# Side-chain replacements in an antibody Fv against a Bifidobacterium Zn-ribbon protein

The target is a Zn-ribbon protein from Bifidobacterium.

Target sequence: MVMTGNEDVARAEDTEDTEVVCPYCGSRNIADILCGMPAFDAELRRKLDEGKVALGSCAIEFDRPMPSHHCNDCGEEF

Starting Fv, numbered sequentially along each chain: VH: QVQLVQSGAEVKKPGASVKVSCKAFGYSLLYERIHWVRQAPGQGLEWVGWIKFLYGDTNYAQKFQGRVTMTRDTSISTAYMELSRLRSDDTAVYYCARYNPNTRSFDIWGQGTMVTVSS VL: DIQMTQSPSSVSASVGDRVTIACRASESVEYLVNWYQQRPGKAPQLLIYAAALLQSGVPSRFSGSGSGTDFTLTINSLQPEDFATYYCQQVLSTPFTFGGGTKLEIK

Structure prediction before any mutation:
């Protein structure tokens, strides 16, 4: 343990607000992909209207992970 | 407020091409997909394809591959659909619609463009 | 391609009636079904998305339900403006296919 290492850890924690970025276009306008049977309530409606979630498929692809994010700017999933 | 306005009706002979425009008012199409849907007289709705506005990527229904071309002009917020080698069974109203990827729905539609193909 | 089969193809009803329209997908489309209303000579208008969510501005007498392959649109207490053609649409995968339509006619 080095005394200067604590400052580095604090700086890493300070960058959390920018943690999800589209790898294709750099946008921070990212929706969580909702897969499965949601509760169709006012909270879901609001999240959809605000672009915080995007409707997705539960289809499984054996040669790559299922995406968990949708970029509202370029339309790519990741 | 937000709307899609399409070009006027067209009458064409078999073998010709037609190009329909779809202009957005009240918002930018830059990050949007525009879908095209047609409806023959007295018939149901048929999906033709989409264009992504930003880079011009397209996806066409297999039935239209090789005959349809979708383009856009980002400077005037306008999408285009061109259908070539027209046949009488291409007679239809052609709609453009905005696709909302969060809801996966066509929440704004153009007024439609009647294309009549007759000898 | 995923086929969407609507039934009935037409229905006659009176103002005040309750009507149910069915839509069946040829394979599971999860909950990714929309419903549209089309009045004569007009473009379609979105009524329901995600099988059950009412589009803004649509009267509460419209409701949707279903998941997987079987979906319904229900109209409670029909009004004169509800006499139109209704379409379901799957939006799981392209081509985003529509049902054949259900024409709702005044009795």

All structures and changes in binding are computational predictions, and none is confirmed by measurement.

## Heavy-chain Thr103→Val

Heavy-chain Thr103→Val is predicted to be neutral, so the starting Fv remains the baseline. Threonine and valine have similar branched shapes, and both rest against target Leu48, suggesting that the hydroxyl is dispensable. Nearby, heavy-chain Asn102 trades a hydrogen bond to the target Val53 backbone for one to His70, and heavy-chain Arg104 gains a salt bridge with target Glu77.

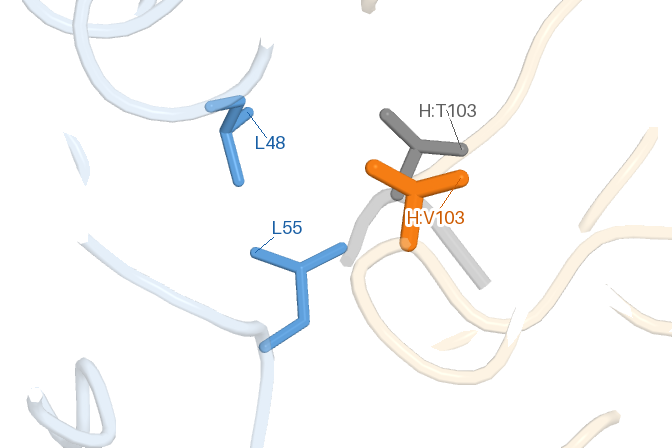
Heavy-chain Thr103→Val, with the old side chain in gray, the new one in orange, and target Leu48 and Leu55 in blue. Dashes in these pictures mark polar contacts in a single prediction; only those that persist from model to model count as bonds in the text.

## Light-chain Leu54→Tyr

The predicted effect of light-chain Leu54→Tyr is neutral, and leucine stays. Either residue hydrogen-bonds to target Arg45 through its own backbone. The tyrosine ring also lies against Arg45, but this contact appears to add little.

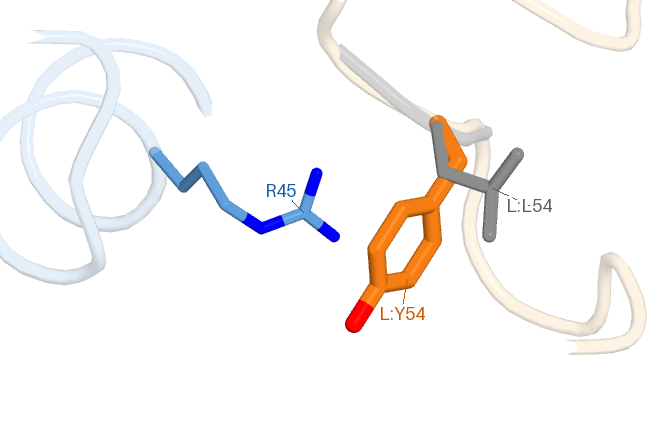
Light-chain Leu54→Tyr beside target Arg45.

## Heavy-chain Arg104→Thr

Heavy-chain Arg104→Thr is predicted to be deleterious and is not kept. Arginine lies along target Leu55 and hydrogen-bonds to its backbone. The variant cannot be placed reliably on the target, so its contacts are unknown, but threonine is plausibly too short to reproduce that arrangement.

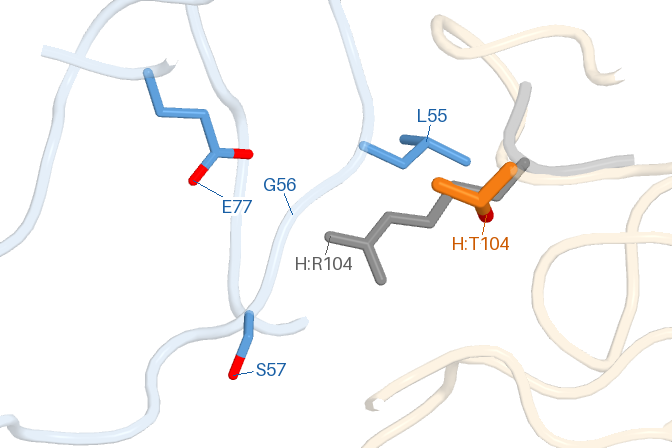
Heavy-chain Arg104→Thr with target Leu55, Gly56, Ser57 and Glu77.

## Light-chain Glu30→Arg

The charge reversal light-chain Glu30→Arg is predicted to be neutral, leaving the baseline unchanged. Glutamate contacts target Ser57 and Cys58, hydrogen-bonding to the former and to the backbone of the latter. Arginine instead bonds to the backbone of target Cys35 and Gly56, so one set of polar contacts may compensate for the other.

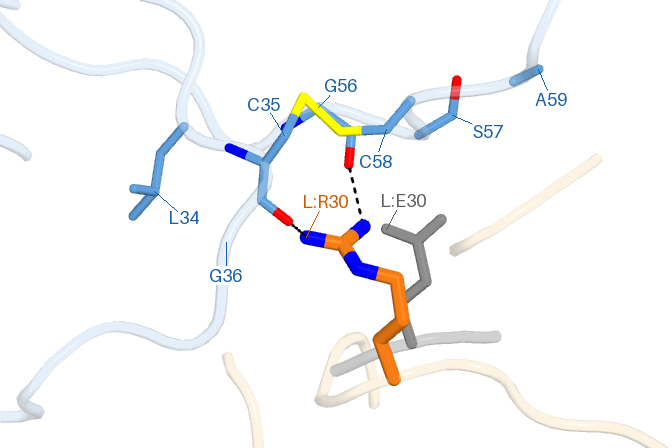
Light-chain Glu30→Arg among target Cys35, Gly56, Ser57 and Cys58.

## Heavy-chain Tyr31→Phe

For heavy-chain Tyr31→Phe the prediction is neutral, and tyrosine is retained. Both rings sit against target Asp73. Phenylalanine also reaches target Cys74, while light-chain Tyr31 loses contact with target Gly36. The hydroxyl of the heavy-chain tyrosine seems to contribute little.

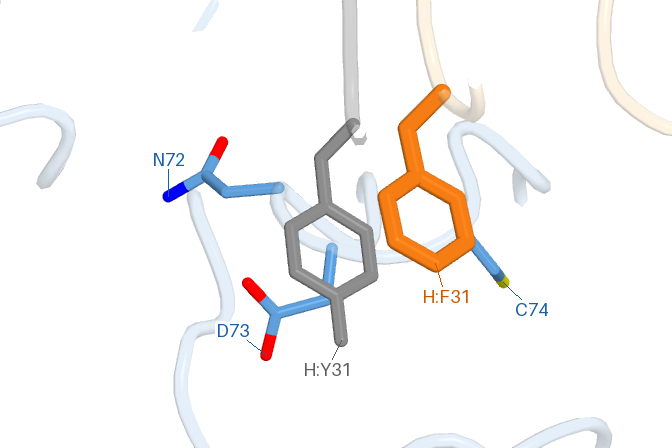
Heavy-chain Tyr31→Phe near target Asn72, Asp73 and Cys74.

## Heavy-chain Asn102→Arg

Heavy-chain Asn102→Arg is predicted to be neutral and is not adopted. The hydrogen bond to target Asn72 and the backbone pairing with target Leu55 both persist. Arginine bonds to the target backbone at Leu48 in place of Val53, and extends over Gly51, Val53 and Ala54. The preserved bonds may matter more than this added surface.

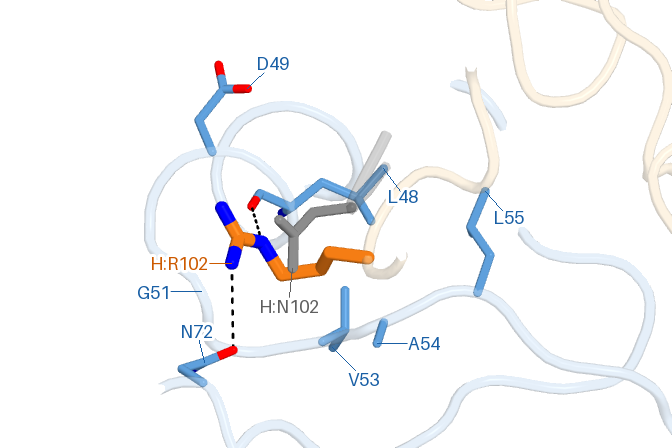
Heavy-chain Asn102→Arg with target Leu48, Gly51, Val53, Ala54, Leu55 and Asn72.

## Light-chain Glu30→Phe and Tyr31→Lys

Together, light-chain Glu30→Phe and Tyr31→Lys are predicted to be deleterious, and the baseline stands. There, the glutamate bonds to target Ser57 and Cys58, while the tyrosine bonds to the target Leu34 backbone and nestles among Gly36, Pro38, Phe40 and Leu55. The variant has no dependable modelled complex. Placing lysine in a nonpolar site and removing glutamate's hydrogen bonds are both plausible costs, which this round cannot separate.

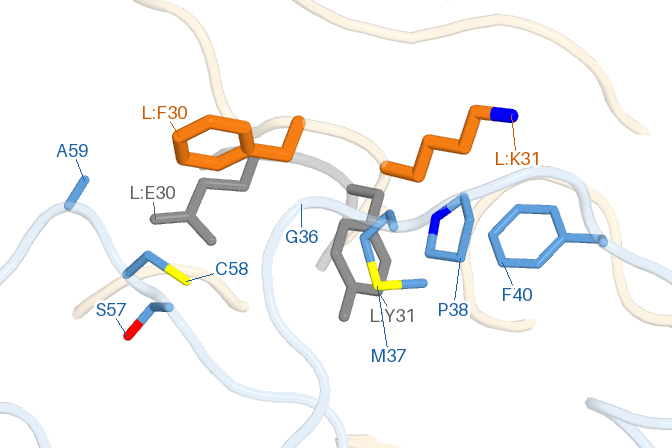
Light-chain Glu30→Phe and Tyr31→Lys with target Gly36, Pro38, Phe40, Ser57 and Cys58.

## Light-chain Tyr31→Phe and Ala51→Phe

Together, light-chain Tyr31→Phe and Ala51→Phe are predicted to be beneficial, and both enter the baseline. Light-chain Phe31 gives up the hydrogen bond to target Leu34 but stays against Gly36, Phe40 and Leu55. Where alanine makes no persistent contact, light-chain Phe51 meets target Met37 and Phe40. Covering these hydrophobic side chains is a likely source of the gain, although neither replacement is tested alone.

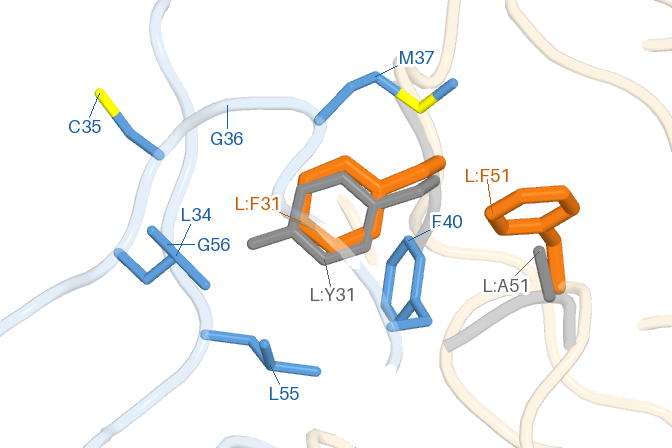
Light-chain Tyr31→Phe and Ala51→Phe with target Leu34, Gly36, Met37, Phe40 and Leu55.

## Heavy-chain Arg104→Ala and light-chain Leu53→Met

Combining heavy-chain Arg104→Ala with light-chain Leu53→Met is predicted to be deleterious, so neither is kept. Alanine only grazes target Leu55 and lacks arginine's bond to its backbone, and heavy-chain Asn102 loses its bond to target Asn72. Methionine keeps leucine's contact with target Phe40 and adds Arg45, while heavy-chain Pro101 gains a backbone bond with target Leu55. Given the result with threonine, removal of the arginine is the likelier cause.

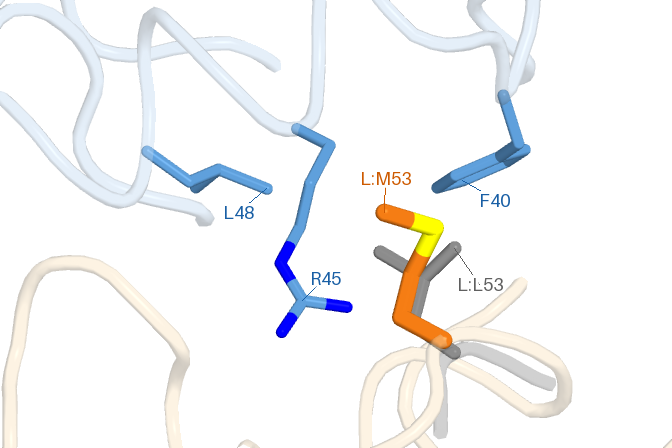
Light-chain Leu53→Met beside target Phe40, Arg45 and Leu48.

## Heavy-chain Lys52→Met and light-chain Leu54→Phe

A neutral outcome is predicted for heavy-chain Lys52→Met with light-chain Leu54→Phe, and the baseline is unchanged. Lysine brushes target Gly75 and Glu76, and methionine makes similarly faint contact with Asp73 and Cys74. Heavy-chain Tyr55 gains contact with target Cys74. Phenylalanine preserves the light-chain backbone bond to target Arg45, as tyrosine does, consistent with a tolerant position.

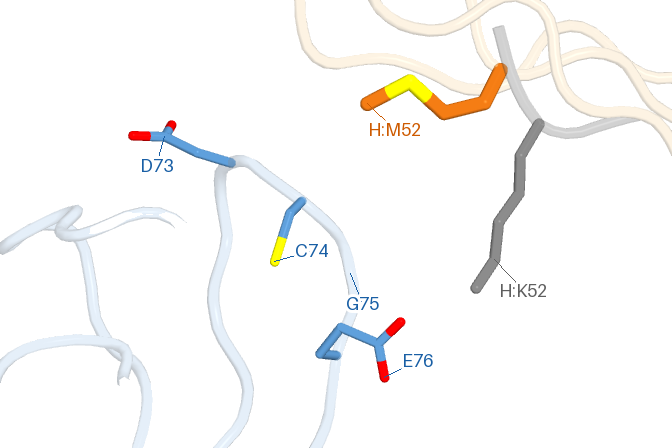
Heavy-chain Lys52→Met near target Asp73, Cys74, Gly75 and Glu76.

## Light-chain Ala50→Glu and Phe51→Trp

Light-chain Ala50→Glu with Phe51→Trp is predicted to be strongly deleterious, and both are discarded. In the baseline, the alanine lies at the edge of target Phe40 and Leu55, and the phenylalanine covers Met37 and Phe40. No trustworthy placement emerges for the variant. A carboxylate beside this hydrophobic patch may be costly to bury, and the larger indole may not fit, so either could be responsible.

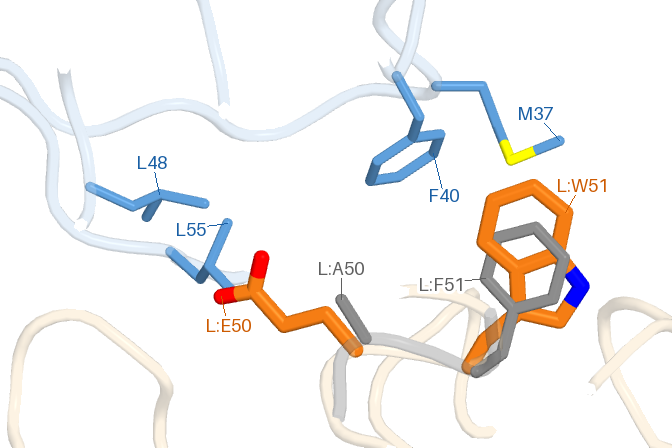
Light-chain Ala50→Glu and Phe51→Trp, overlaid on the earlier design's pose, with target Met37, Phe40, Leu48 and Leu55.

## Heavy-chain Asn102→Val and light-chain Leu32→Ile

The pairing of heavy-chain Asn102→Val and light-chain Leu32→Ile is predicted to be deleterious and is set aside. Valine keeps the backbone pairing with target Leu55 and touches Leu48 and Ala54, but loses asparagine's hydrogen bonds to Val53 and Asn72. Isoleucine gives up leucine's contact with target Leu55 and only skims Gly56 and Ser57. Either loss could outweigh the new contacts of light-chain Phe31 with target Cys35 and Met37.

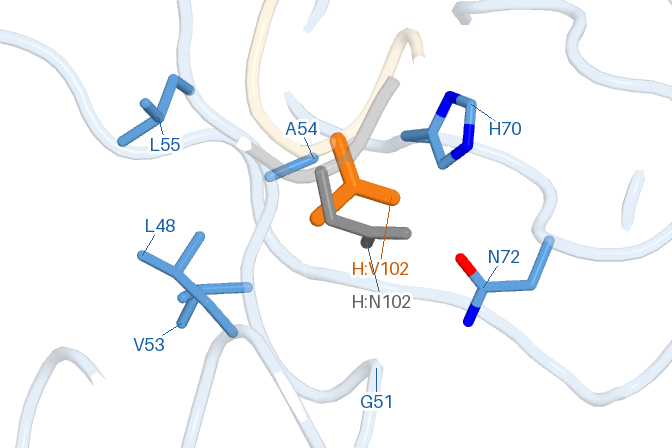
Heavy-chain Asn102→Val with target Leu48, Val53, Ala54, Leu55 and Asn72.

## Heavy-chain Arg104→Val and light-chain Gln55→Glu

In this round, heavy-chain Arg104→Val with light-chain Gln55→Glu is predicted to be deleterious, and the baseline holds. Valine still touches target Leu55, but lacks arginine's bond to its backbone and the contact with Gly56. Light-chain residue 55 scarcely reaches target Arg45 as either glutamine or glutamate, and no salt bridge forms. The missing arginine is again the more plausible explanation.

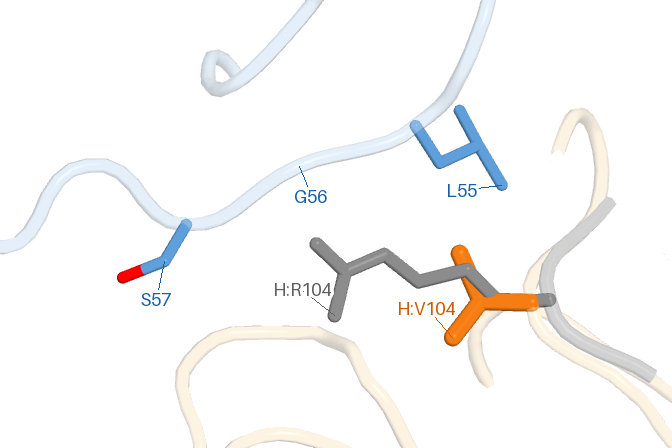
Heavy-chain Arg104→Val beside target Leu55, Gly56 and Ser57.

## Heavy-chain Arg104→Tyr and light-chain Leu32→Met

For heavy-chain Arg104→Tyr with light-chain Leu32→Met, the predicted effect is strongly deleterious, and neither is retained. Both original residues converge on target Leu55. The variant's position on the target is too uncertain to assign contacts, but disturbing the surroundings of Leu55 from both antibody chains at once may explain the size of the loss.

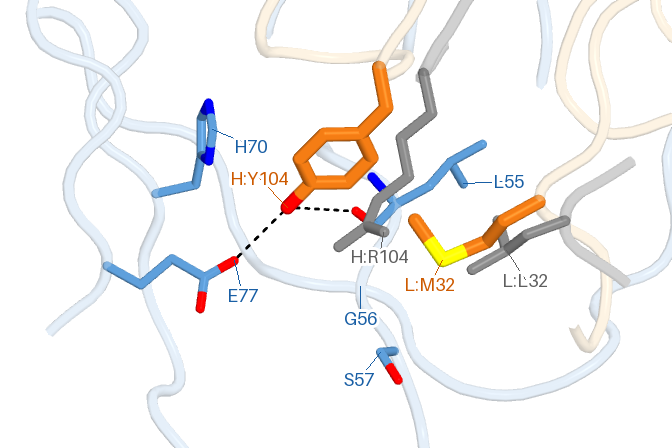
Heavy-chain Arg104→Tyr and light-chain Leu32→Met with target Leu55, Gly56, Ser57, His70 and Glu77.

## Heavy-chain Tyr31→His and light-chain Ser56→Tyr

Heavy-chain Tyr31→His with light-chain Ser56→Tyr is predicted to be beneficial, and both are carried forward. Histidine keeps a ring against target Asp73 and adds a hydrogen bond to its backbone. Whereas serine hardly reaches target Arg45, the longer tyrosine rests on Asp49 and hydrogen-bonds to it. Heavy-chain Lys52 also gains a salt bridge with target Glu76. Each new polar contact may help, but their shares are unresolved.

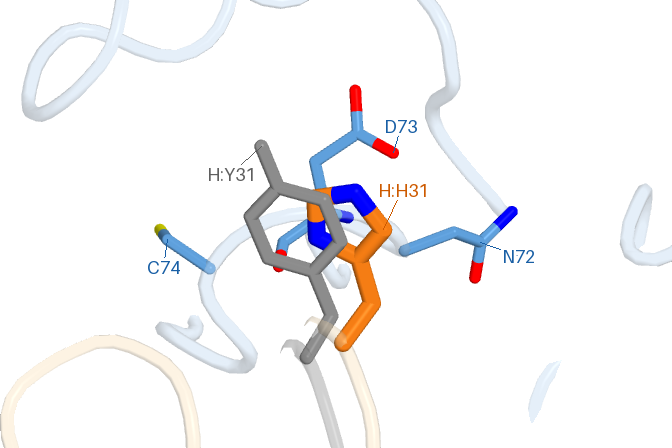
Heavy-chain Tyr31→His near target Asn72, Asp73 and Cys74.

## Heavy-chain Arg104→Lys and light-chain Phe51→Ser

Heavy-chain Arg104→Lys and light-chain Phe51→Ser are jointly predicted to be deleterious and are not kept. Lysine preserves the positive charge and the contact with target Leu55, but not the hydrogen bond to its backbone. Serine loses target Met37 and retains only a glancing contact with Phe40. Both the missing bond and the uncovered hydrophobic patch may contribute.

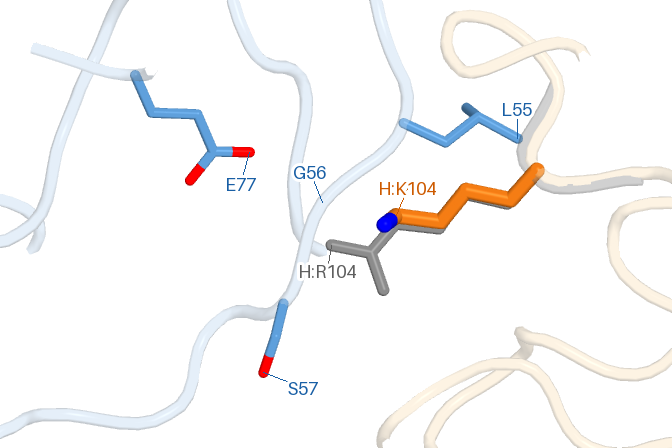
Heavy-chain Arg104→Lys with target Leu55, Gly56, Ser57 and Glu77.

## Heavy-chain Pro101→Glu

Heavy-chain Pro101→Glu is predicted to be beneficial and joins the baseline. Proline simply sits against target His70, whereas glutamate also hydrogen-bonds to it, a favorable pairing of carboxylate and imidazole that probably underlies the gain. Elsewhere, heavy-chain Lys52 exchanges its salt bridge with target Glu76 for contact with Cys74. Heavy-chain Asp57 also no longer lies close to target Glu76, which may relieve repulsion.

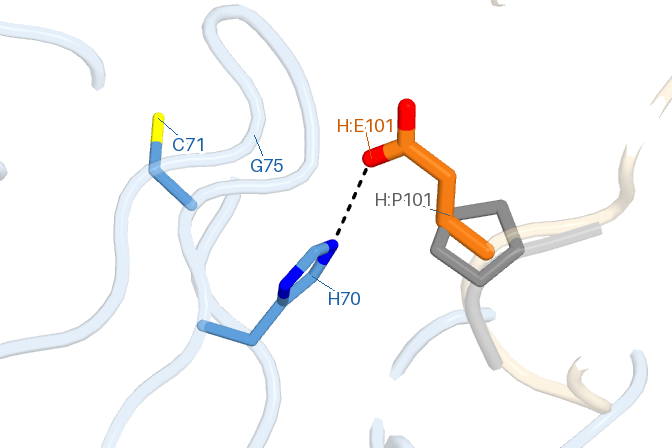
Heavy-chain Pro101→Glu beside target His70, Cys71 and Gly75.

## The combined replacements

The best design carries heavy-chain Tyr31→His and Pro101→Glu with light-chain Tyr31→Phe, Ala51→Phe and Ser56→Tyr. Relative to the starting Fv, the combination is predicted to be strongly beneficial, and its interface is modelled with confidence.

Final Fv: VH: QVQLVQSGAEVKKPGASVKVSCKAFGYSLLHERIHWVRQAPGQGLEWVGWIKFLYGDTNYAQKFQGRVTMTRDTSISTAYMELSRLRSDDTAVYYCARYNENTRSFDIWGQGTMVTVSS VL: DIQMTQSPSSVSASVGDRVTIACRASESVEFLVNWYQQRPGKAPQLLIYAFALLQYGVPSRFSGSGSGTDFTLTINSLQPEDFATYYCQQVLSTPFTFGGGTKLEIK

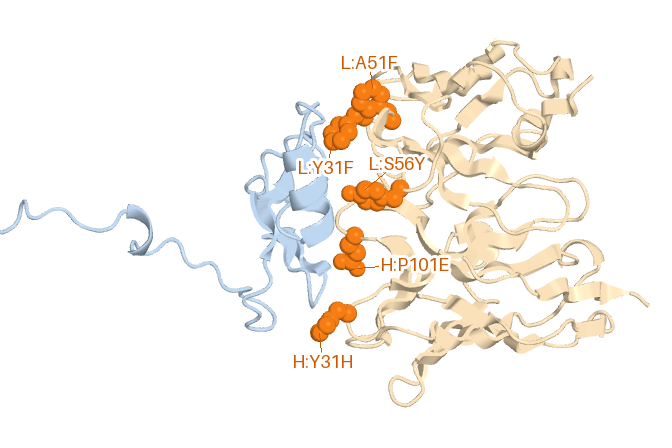
The whole final complex, with the target in pale blue, the Fv in pale orange, and side chains that differ from the start as orange spheres.

The predictions favor a binder that surrounds target Leu55 and hydrogen-bonds to its backbone. Heavy-chain Arg104 is the clearest preference, since every variant lacking it fares worse, although only threonine is tested alone. Heavy-chain position 102 appears to suit a polar side chain that reaches target Asn72, such as asparagine or arginine. Light-chain Phe31, Leu32, Ala50, Phe51 and Leu53 provide nonpolar cover for target Met37, Phe40 and Leu55.

Around this core, the predictions favor hydrogen-bonding partners: heavy-chain Glu101 for target His70 and, tested as a pair, heavy-chain His31 for target Asp73 and light-chain Tyr56 for target Asp49. Heavy-chain positions 52 and 103 and light-chain position 54 tolerate the alternatives tried, and light-chain position 30 accepts either glutamate or arginine.

Above all, the predictions argue against replacing heavy-chain Arg104. On the less direct evidence of paired replacements, they also disfavor valine at heavy-chain position 102, charge at light-chain positions 31 and 50, exchanging light-chain Leu32 for isoleucine or methionine, and exchanging light-chain Phe51 for serine or tryptophan.